The binder covers a surface of strands and loops on a beta/gamma crystallin from Rhodobacterales, where aromatic and aliphatic side chains lie alongside several acidic residues.

Target sequence: MILRALALLLSLAAPAAAQTPMSGAEFEAYTTGKTLYFSSGDVPYGVEEYFPGRRVRWSFLDGECKDGTWYEAQDHICFEYEDDTPAQCWQFFEGPTGLRARFQGDSPDRELYETHQADEPMYCKGPRVGA

Starting minibinder, 94 residues: SEEERLEQLLSFLEHYPENSAAVILAAYAIIARILRDNPDNEEARELLEIVRRYHREYFGAANGGQAPTPAARAARFRELRERVRELLRRVRRQ

Computed backbone of the complex, before any changes:
């Protein structure tokens, strides 16, 4: 009993293998019902609210919001928004303080990081988002 | 205003590392908003084409095409940044 516990503790101390991107099911379970803020280093980037049914609302923190949906494509989570932008595909990784997001084809040093989750509904100006 | 949108875009372009895909995605959205408000803005349309080409190059790599080199990515980023600076200066002079 004690020897097995010690062996498991020693196994857990070894460096982890390279992280596998989150599946659509894992991403859905983590995100649905939350509002996540993302940054690159110390520079705030944006906020996204996640609704049931794989629906999202995004803002670049300027009060303008756009609605969209997401879907899984292989090991990527792809987003389509109502604003004519092309679909955006990311790999997501669960870290100790929240999600990391890597745009398709980017290196690991270009990731966005979840900094916090909102305690209140995302602010959006105008009728585009709820009128 | 167009001035406020260009200021936001330039802030992203100046604060993020060159060849940041996140900044290019923000640029796409901001330029699209400029064109929504003024569809006849030829310079904004040209900027949008730069951003669309950059995004297509990323998708081409994911779909079996060749990824752009780091130098090519940095060159497109610098081109976009300088074009935005120039347009902002012209808007401010009006």
């Amino acid at each position: 009993m004690i020897l097995r516990a010690l062996a498991l503790l020693l196994s857990l101390a070894a460096p982890a293998a390279a992280q596998t991107p989150m599946s659509g099911a894992e991403f859905e379970a983590y995100t649905t019902g939350k509002t996540l803020y993302f940054s690159s280093g110390d520079v705030p980037y944006g906020v996204e609210e996640y609704f049931p049914g794989r629906r999202v609302r995004w803002s670049f923190l300027d009060g303008e919001c756009k609605d969209g949906t997401w879907y899984e494509a292989q090991d990527h989570i792809c987003f389509e928004y109502e604003d004519d932008t092309p679909a955006q595909c990311w790999q997501f990784f669960e870290g100790p303080t929240g999600l990391r997001a890597r745009f398709q084809g980017d290196s690991p040093d270009r990731e966005l990081y979840e900094t916090h989750q909102a305690d209140e509904p995302m602010y959006c100006k105008g009728p585009r988002v709820g009128a | 205003s167009e001035e406020e949108r260009l200021e936001q875009l330039l802030s992203f372009l100046e604060h993020y590392p060159e060849n940041s895909a996140a900044v290019i995605l923000a640029a796409y959205a901001i330029i699209a908003r400029i064109l929504r408000d003024n569809p006849d803005n030829e310079e904004a349309r040209e900027l949008l084409e730069i951003v669309r080409r950059y995004h297509r190059e990323y998708f081409g790599a994911a779909n079996g095409g060749q990824a752009p080199t780091p130098a090519a990515r940095a060159a497109r980023f610098r081109e976009l940044r300088e074009r935005v600076r120039e347009l902002l200066r012209r808007v401010r002079r009006q």

At the start, binder helix 2 lies across target Tyr45, Phe60, Gln88, Phe103 and Leu112, and its arginines pair with target Asp62 and Glu64. Helix 1 meets target Val43, Tyr45 and Glu64, while helix 3 reaches target Pro86, Phe103 and Asp106. All structures, and all gains, losses and unchanged outcomes, are computed rather than measured. Each binder mutant is made from and compared with the reference, the best design up to that point, and its mutations are carried forward only where stated.

Tyr58 to Leu, in helix 3, leaves predicted binding about the same. The tyrosine rests against target Phe103 and hydrogen-bonds to target Asp106, whereas leucine makes no lasting contact. Those interactions appear to add little.

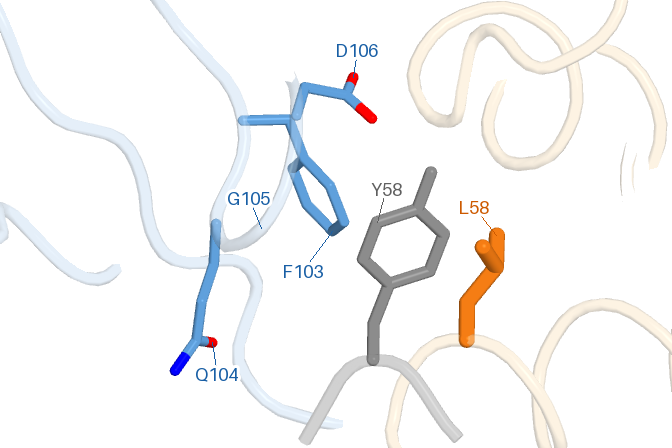
Binder Tyr58 to Leu, with the old side chain in gray, the new one in orange, and target Phe103, Gln104, Gly105 and Asp106 in blue. Dashes in these pictures mark polar contacts in a single prediction; the text goes by what most predictions agree on, which may be fewer bonds.

Combining Arg5 to Gln, Ala26 to Gly and Arg73 to Ser has a strongly negative predicted effect. In the reference, Arg5 in helix 1 forms a salt bridge with target Glu64, Ala26 in helix 2 sits against target Phe60, and Arg73 in helix 4 grazes target Gly105 and Asp106. The mutant cannot be placed reliably, so a lost charge pair and a helix loosened by glycine are only possible explanations.

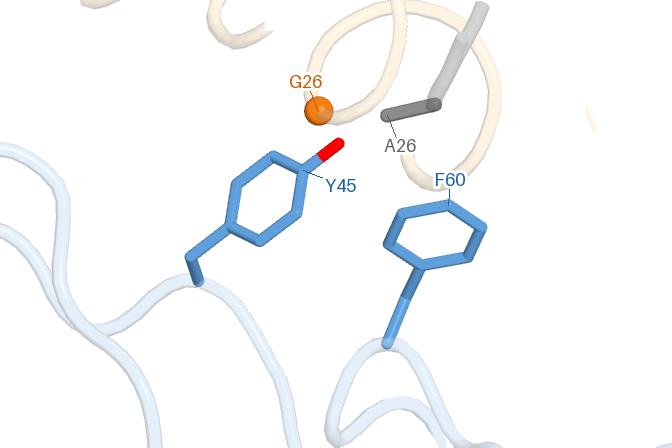
Binder Ala26 to Gly, beside target Tyr45 and Phe60.

With Tyr58 to Met, predicted binding is essentially unchanged. Like leucine, the flexible methionine gives up the contacts with target Phe103 and Asp106, again suggesting that this position can do without them.

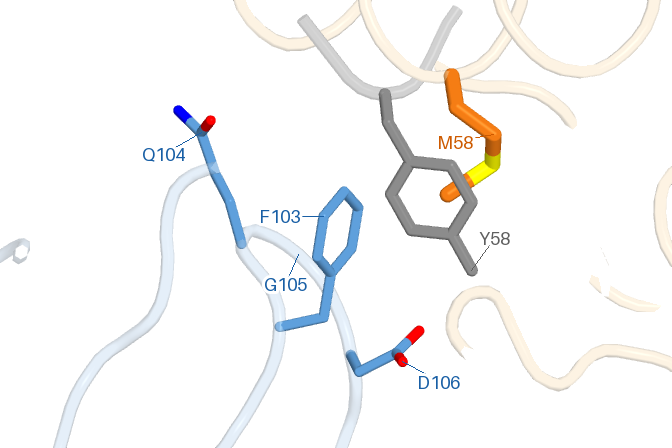
Binder Tyr58 to Met, near target Phe103 and Asp106.

His15 to Tyr, in helix 1, is predicted to be neutral. Either ring lies against target Val43, and the larger one finds no additional partner.

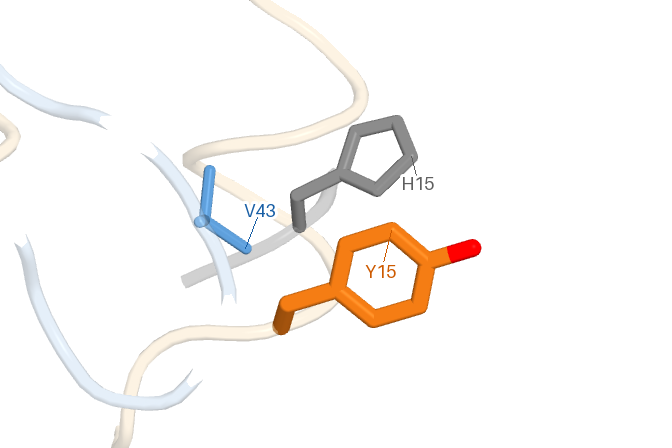
Binder His15 to Tyr, with target Val43.

The mutant carrying Arg5 to Ile and Tyr28 to Phe is predicted to bind far more weakly. Isoleucine cannot reproduce the salt bridge to target Glu64, while phenylalanine retains the helix 2 ring that previously met target Thr85. No trustworthy bound arrangement emerges. Suspicion falls on binder Arg5, replaced in both mutants with this problem, but its effect is not isolated.

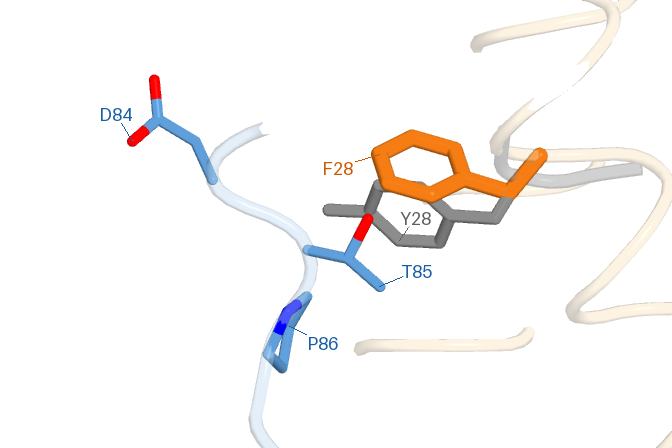
Binder Tyr28 to Phe, beside target Asp84, Thr85 and Pro86.

The mutant carrying Gln8 to Arg and His55 to Trp is predicted to bind more tightly and becomes the reference. In helix 1, Gln8 only brushes target Phe60 and Asp62, whereas arginine hydrogen-bonds to the target backbone at Pro44 and Phe60 and leans on target Leu61. In helix 3, tryptophan keeps the contact with target Pro86 and offers it a broader aromatic face. Either mutation could supply the gain.

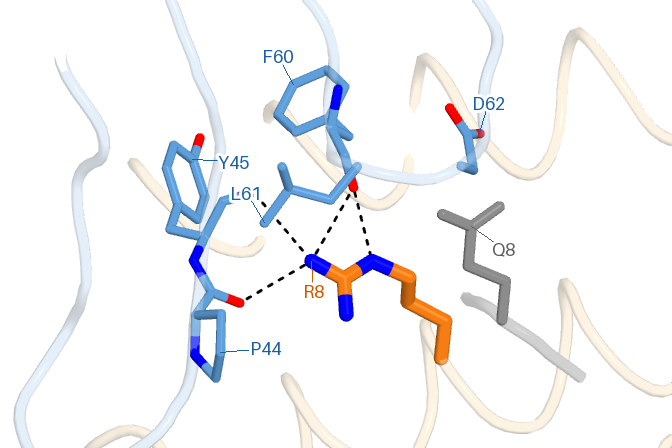
Binder Gln8 to Arg, with target Pro44, Phe60, Leu61 and Asp62.

Phe12 to Val together with Tyr16 to Phe makes little predicted difference. In helix 1, the short valine loses the ring's contacts with target Val43 and Tyr45. In the following loop, residue 16 stays on target Ser40 but exchanges target Leu112 for that same Val43 and Tyr45, so a loss and a gain may cancel. Elsewhere, binder Tyr28 gains target Pro86 and binder Tyr58 leaves target Phe103.

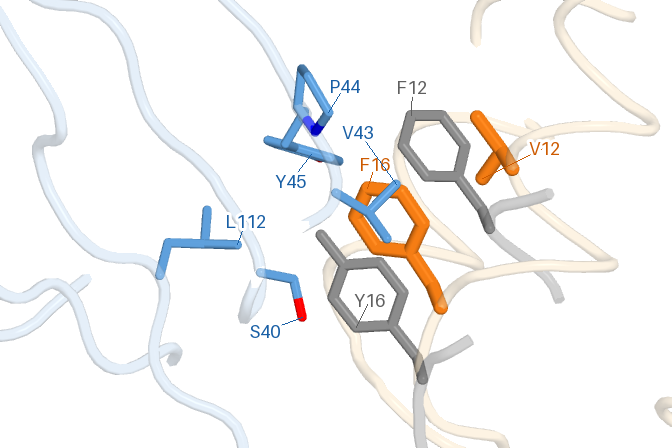
Binder Tyr16 to Phe and Phe12 to Val, with target Ser40, Val43, Tyr45 and Leu112.

For Arg8 to Leu the predicted effect is positive, and the mutation is kept. The hydrogen bonds to the target backbone give way to packing against target Asp62. Binder Phe12, Tyr28 and Trp55 gain contacts with target Phe60, Pro86 and Phe103, respectively, although binder Arg36 loses its salt bridge to target Glu64. Better nonpolar packing across the interface may outweigh the polar losses.

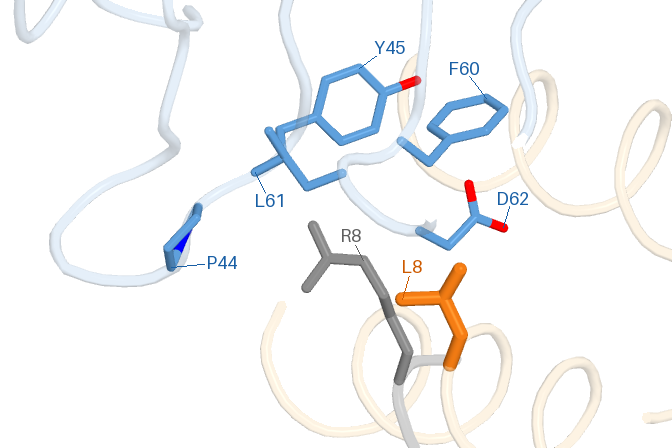
Binder Arg8 to Leu, with target Pro44, Phe60, Leu61 and Asp62.

Together, Phe12 to Tyr, Leu25 to Gln and Trp55 to Ser greatly weaken predicted binding. In the reference, Phe12 touches target Tyr45 and Phe60, Leu25 in helix 2 nestles against target Gln88, Trp90 and Phe103, and Trp55 covers target Pro86 and Phe103. Each replacement adds polarity opposite a largely hydrophobic surface, a plausible cause, though the mutant has no dependable modelled complex.

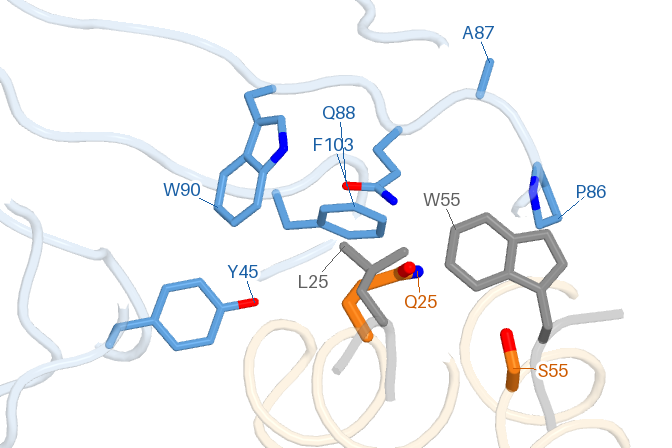
Binder Leu25 to Gln and Trp55 to Ser, with target Pro86, Gln88, Trp90 and Phe103.

With Leu8 to Ala and Leu25 to His, the design is predicted to bind much more weakly. Alanine no longer reaches target Asp62. Histidine hydrogen-bonds to target Tyr45 and Gln88 and meets target Phe60, but leaves target Trp90 and Phe103. The new polar contacts, even with the salt bridge from binder Arg36 to target Glu64 restored, apparently cannot replace the packing of the leucines.

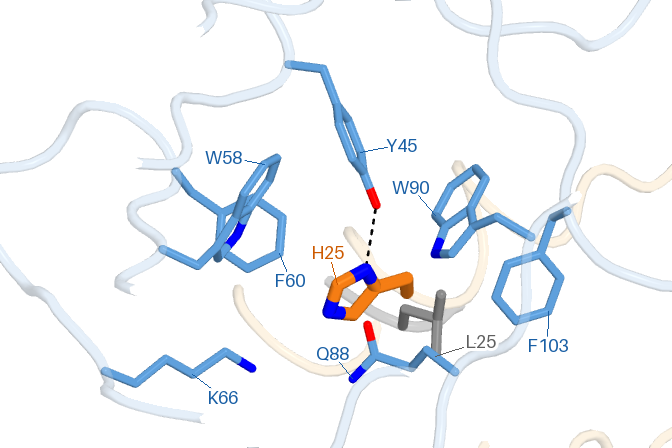
Binder Leu25 to His, among target Tyr45, Phe60, Gln88, Trp90 and Phe103.

Glu2 to Ile with Ala26 to Tyr has a negative predicted effect. Residue 2, in helix 1, has no persistent target partner in either form. Tyr26 keeps target Phe60 and adds target Tyr45, but binder Leu8, Phe12 and Tyr28 lose target Asp62, Phe60 and Pro86, respectively. Despite gains elsewhere, including a salt bridge from binder Arg5 to target Asp62, the bulky ring may disturb a close fit.

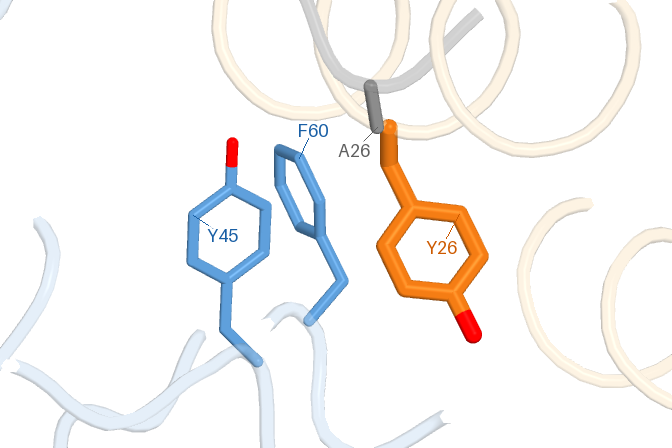
Binder Ala26 to Tyr, beside target Tyr45 and Phe60.

The combination of Ala22 to Val, Leu25 to Phe and Trp55 to Asp is predicted to bind far more weakly. In helix 2, Val22 stays on target Tyr45 but trades target Leu112 for Trp90, and Phe25 keeps leucine's partners. Asp55 scarcely reaches target Pro86 and loses target Phe103. Lost aromatic cover, crowding along helix 2, or both could be responsible.

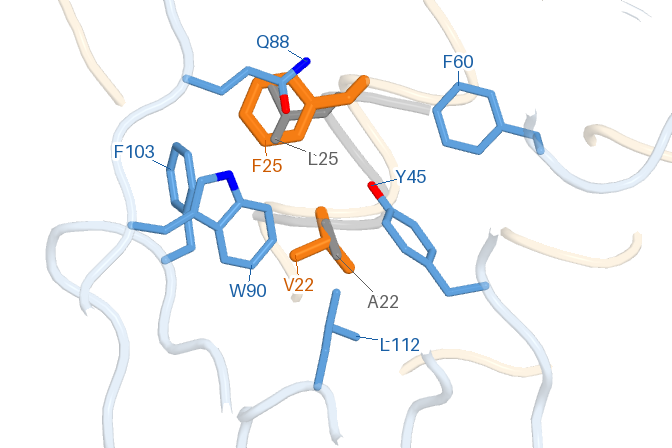
Binder Leu25 to Phe and Ala22 to Val, with target Tyr45, Gln88, Trp90, Phe103 and Leu112.

Tyr16 to Phe, on its own, has a positive predicted effect and enters the reference. Both rings contact target Ser40, Val43 and Tyr45, so the contacts do not explain the gain, though dropping the hydroxyl may make the ring easier to bury. The result suggests that valine at binder position 12 masked this benefit earlier.

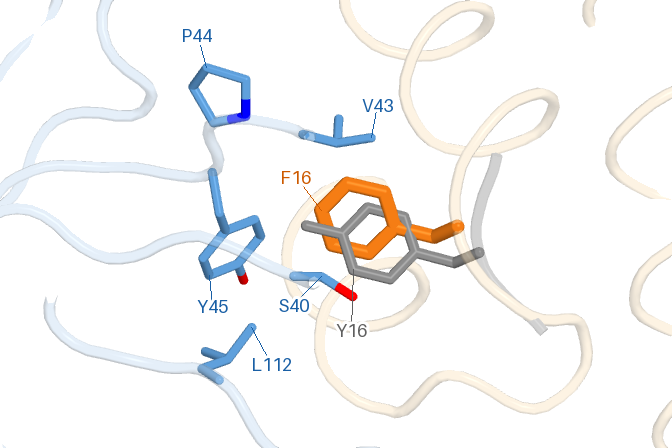
Binder Tyr16 to Phe, beside target Ser40, Val43 and Tyr45.

The Phe12 to Leu mutant is predicted to bind more weakly. Phenylalanine lies against target Tyr45 and Phe60, whereas leucine merely skims target Pro44. Since valine also loses contact here, the reach and flat face of an aromatic ring seem to matter.

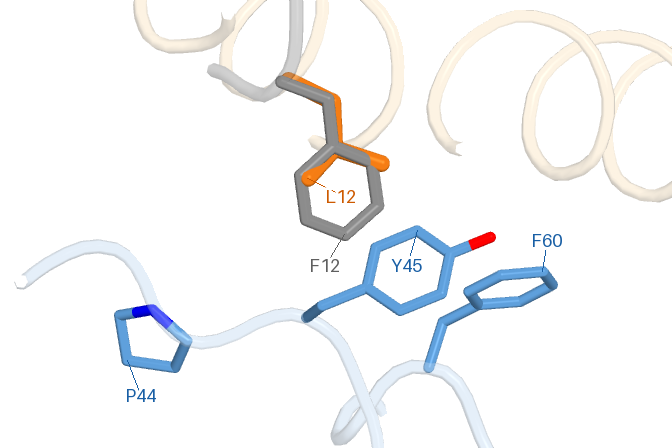
Binder Phe12 to Leu, with target Pro44, Tyr45 and Phe60.

Changing Asp37 to Arg in helix 2 has no appreciable predicted effect. Aspartate lacks a stable target contact, and arginine only just reaches target Glu64, probably too loosely for the opposite charges to help.

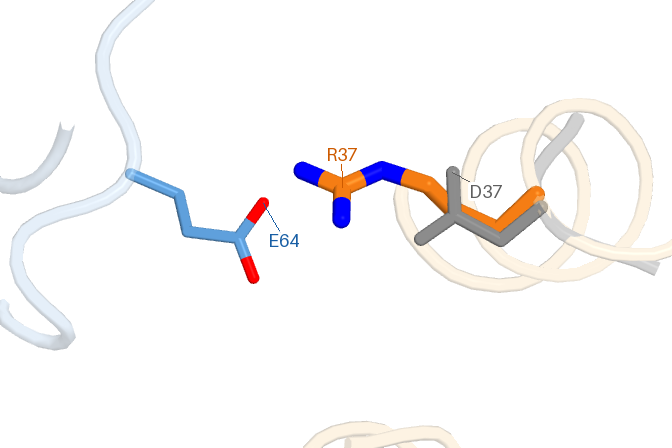
Binder Asp37 to Arg, near target Glu64.

For Ala21 to Glu, in helix 2, the predicted effect is strongly negative. Glutamate preserves alanine's contact with target Phe103 and adds packing and a backbone hydrogen bond to target Asp106. It also brings its negative charge close to that aspartate, and repulsion in a confined space probably outweighs the additions.

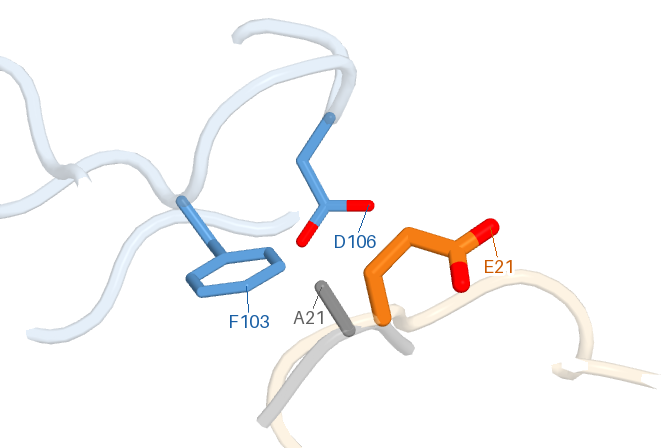
Binder Ala21 to Glu, with target Phe103 and Asp106.

Pro17 to Leu, in the loop before helix 2, leaves predicted binding much as it was. A glancing contact with target Ser40 is replaced by packing against target Arg110, whose flexible, charged side chain may offer leucine little hydrophobic benefit.

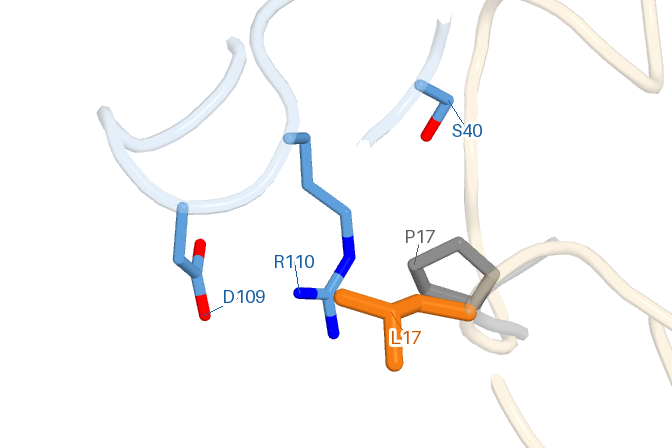
Binder Pro17 to Leu, near target Ser40, Asp109 and Arg110.

With Tyr28 to Phe, Ala32 to Leu and Tyr58 to His, the design is predicted to bind more tightly, and all three mutations are retained. Phe28 maintains the contacts with target Thr85 and Pro86, while His58 gives up the hydrogen bond to target Asp106. Leu32 extends from helix 2 to target Asp84 and Thr85, which alanine does not engage. This added packing is a plausible source of the gain, but no mutant tests it alone.

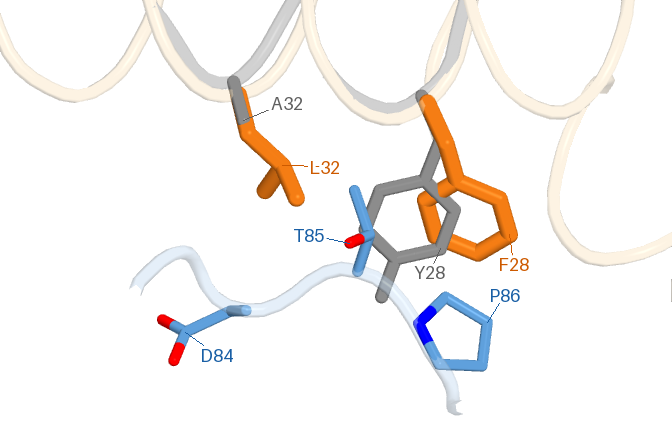
Binder Tyr28 to Phe and Ala32 to Leu, beside target Asp84, Thr85 and Pro86.

Ala22 to Leu has a negative predicted effect. The backbone hydrogen bond to target Tyr45 and the packing against target Tyr45 and Leu112 persist, and binder Leu22 and Leu25 both gain target Trp90. These contacts do not account for the decline, but the space may be too tight for leucine.

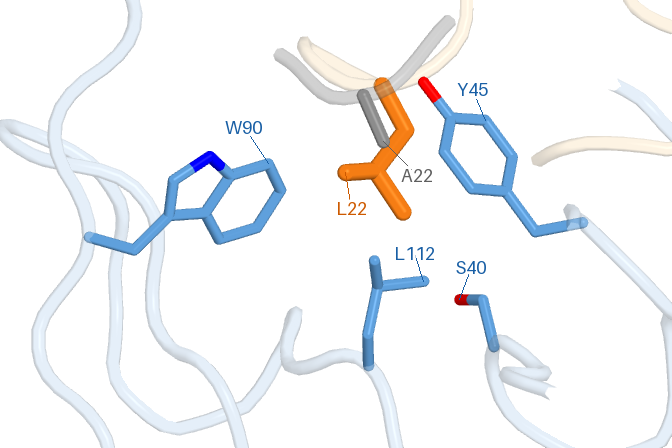
Binder Ala22 to Leu, with target Tyr45, Trp90 and Leu112.

The best design overall carries Gln8 to Leu, Tyr16 to Phe, Tyr28 to Phe, Ala32 to Leu, His55 to Trp and Tyr58 to His. It is predicted to bind far more tightly than the starting design, and its interface is modelled with confidence.

Final sequence: SEEERLELLLSFLEHFPENSAAVILAAFAIILRILRDNPDNEEARELLEIVRRYWREHFGAANGGQAPTPAARAARFRELRERVRELLRRVRRQ

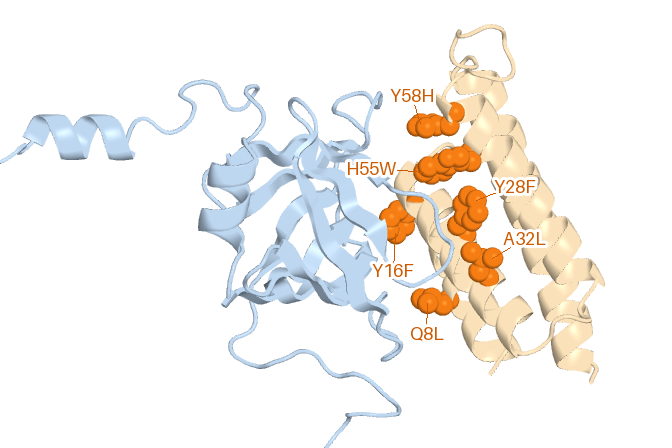
The final complex, with the target in pale blue, the binder in pale orange and the side chains that differ from the start as orange spheres.

Against this target, the predictions favor a closely fitting, largely nonpolar face. On binder helix 2, they prefer small alanines at 21, 22 and 26, opposite target Phe103, Tyr45 and Phe60, and leucine at 25, although the evidence for 25 and 26 comes from combined mutations. Alongside, they favor binder Phe12 against target Tyr45 and Phe60, binder Phe16 against target Val43 and Tyr45, and leucine over arginine at binder position 8. Binder Phe28, Leu32 and Trp55, each introduced with other mutations, cover the target loop from Asp84 to Pro86. Binder Arg5 and Arg33 complement target Glu64 and Asp62, though neither is tested alone, while binder positions 15, 17, 37 and 58 tolerate the replacements tried. The predictions argue against an acidic residue at binder position 21 beside target Asp106, bulky side chains at 22 or 26, polar ones at 25, and loss of the aromatic ring at 12 or, less certainly, 55.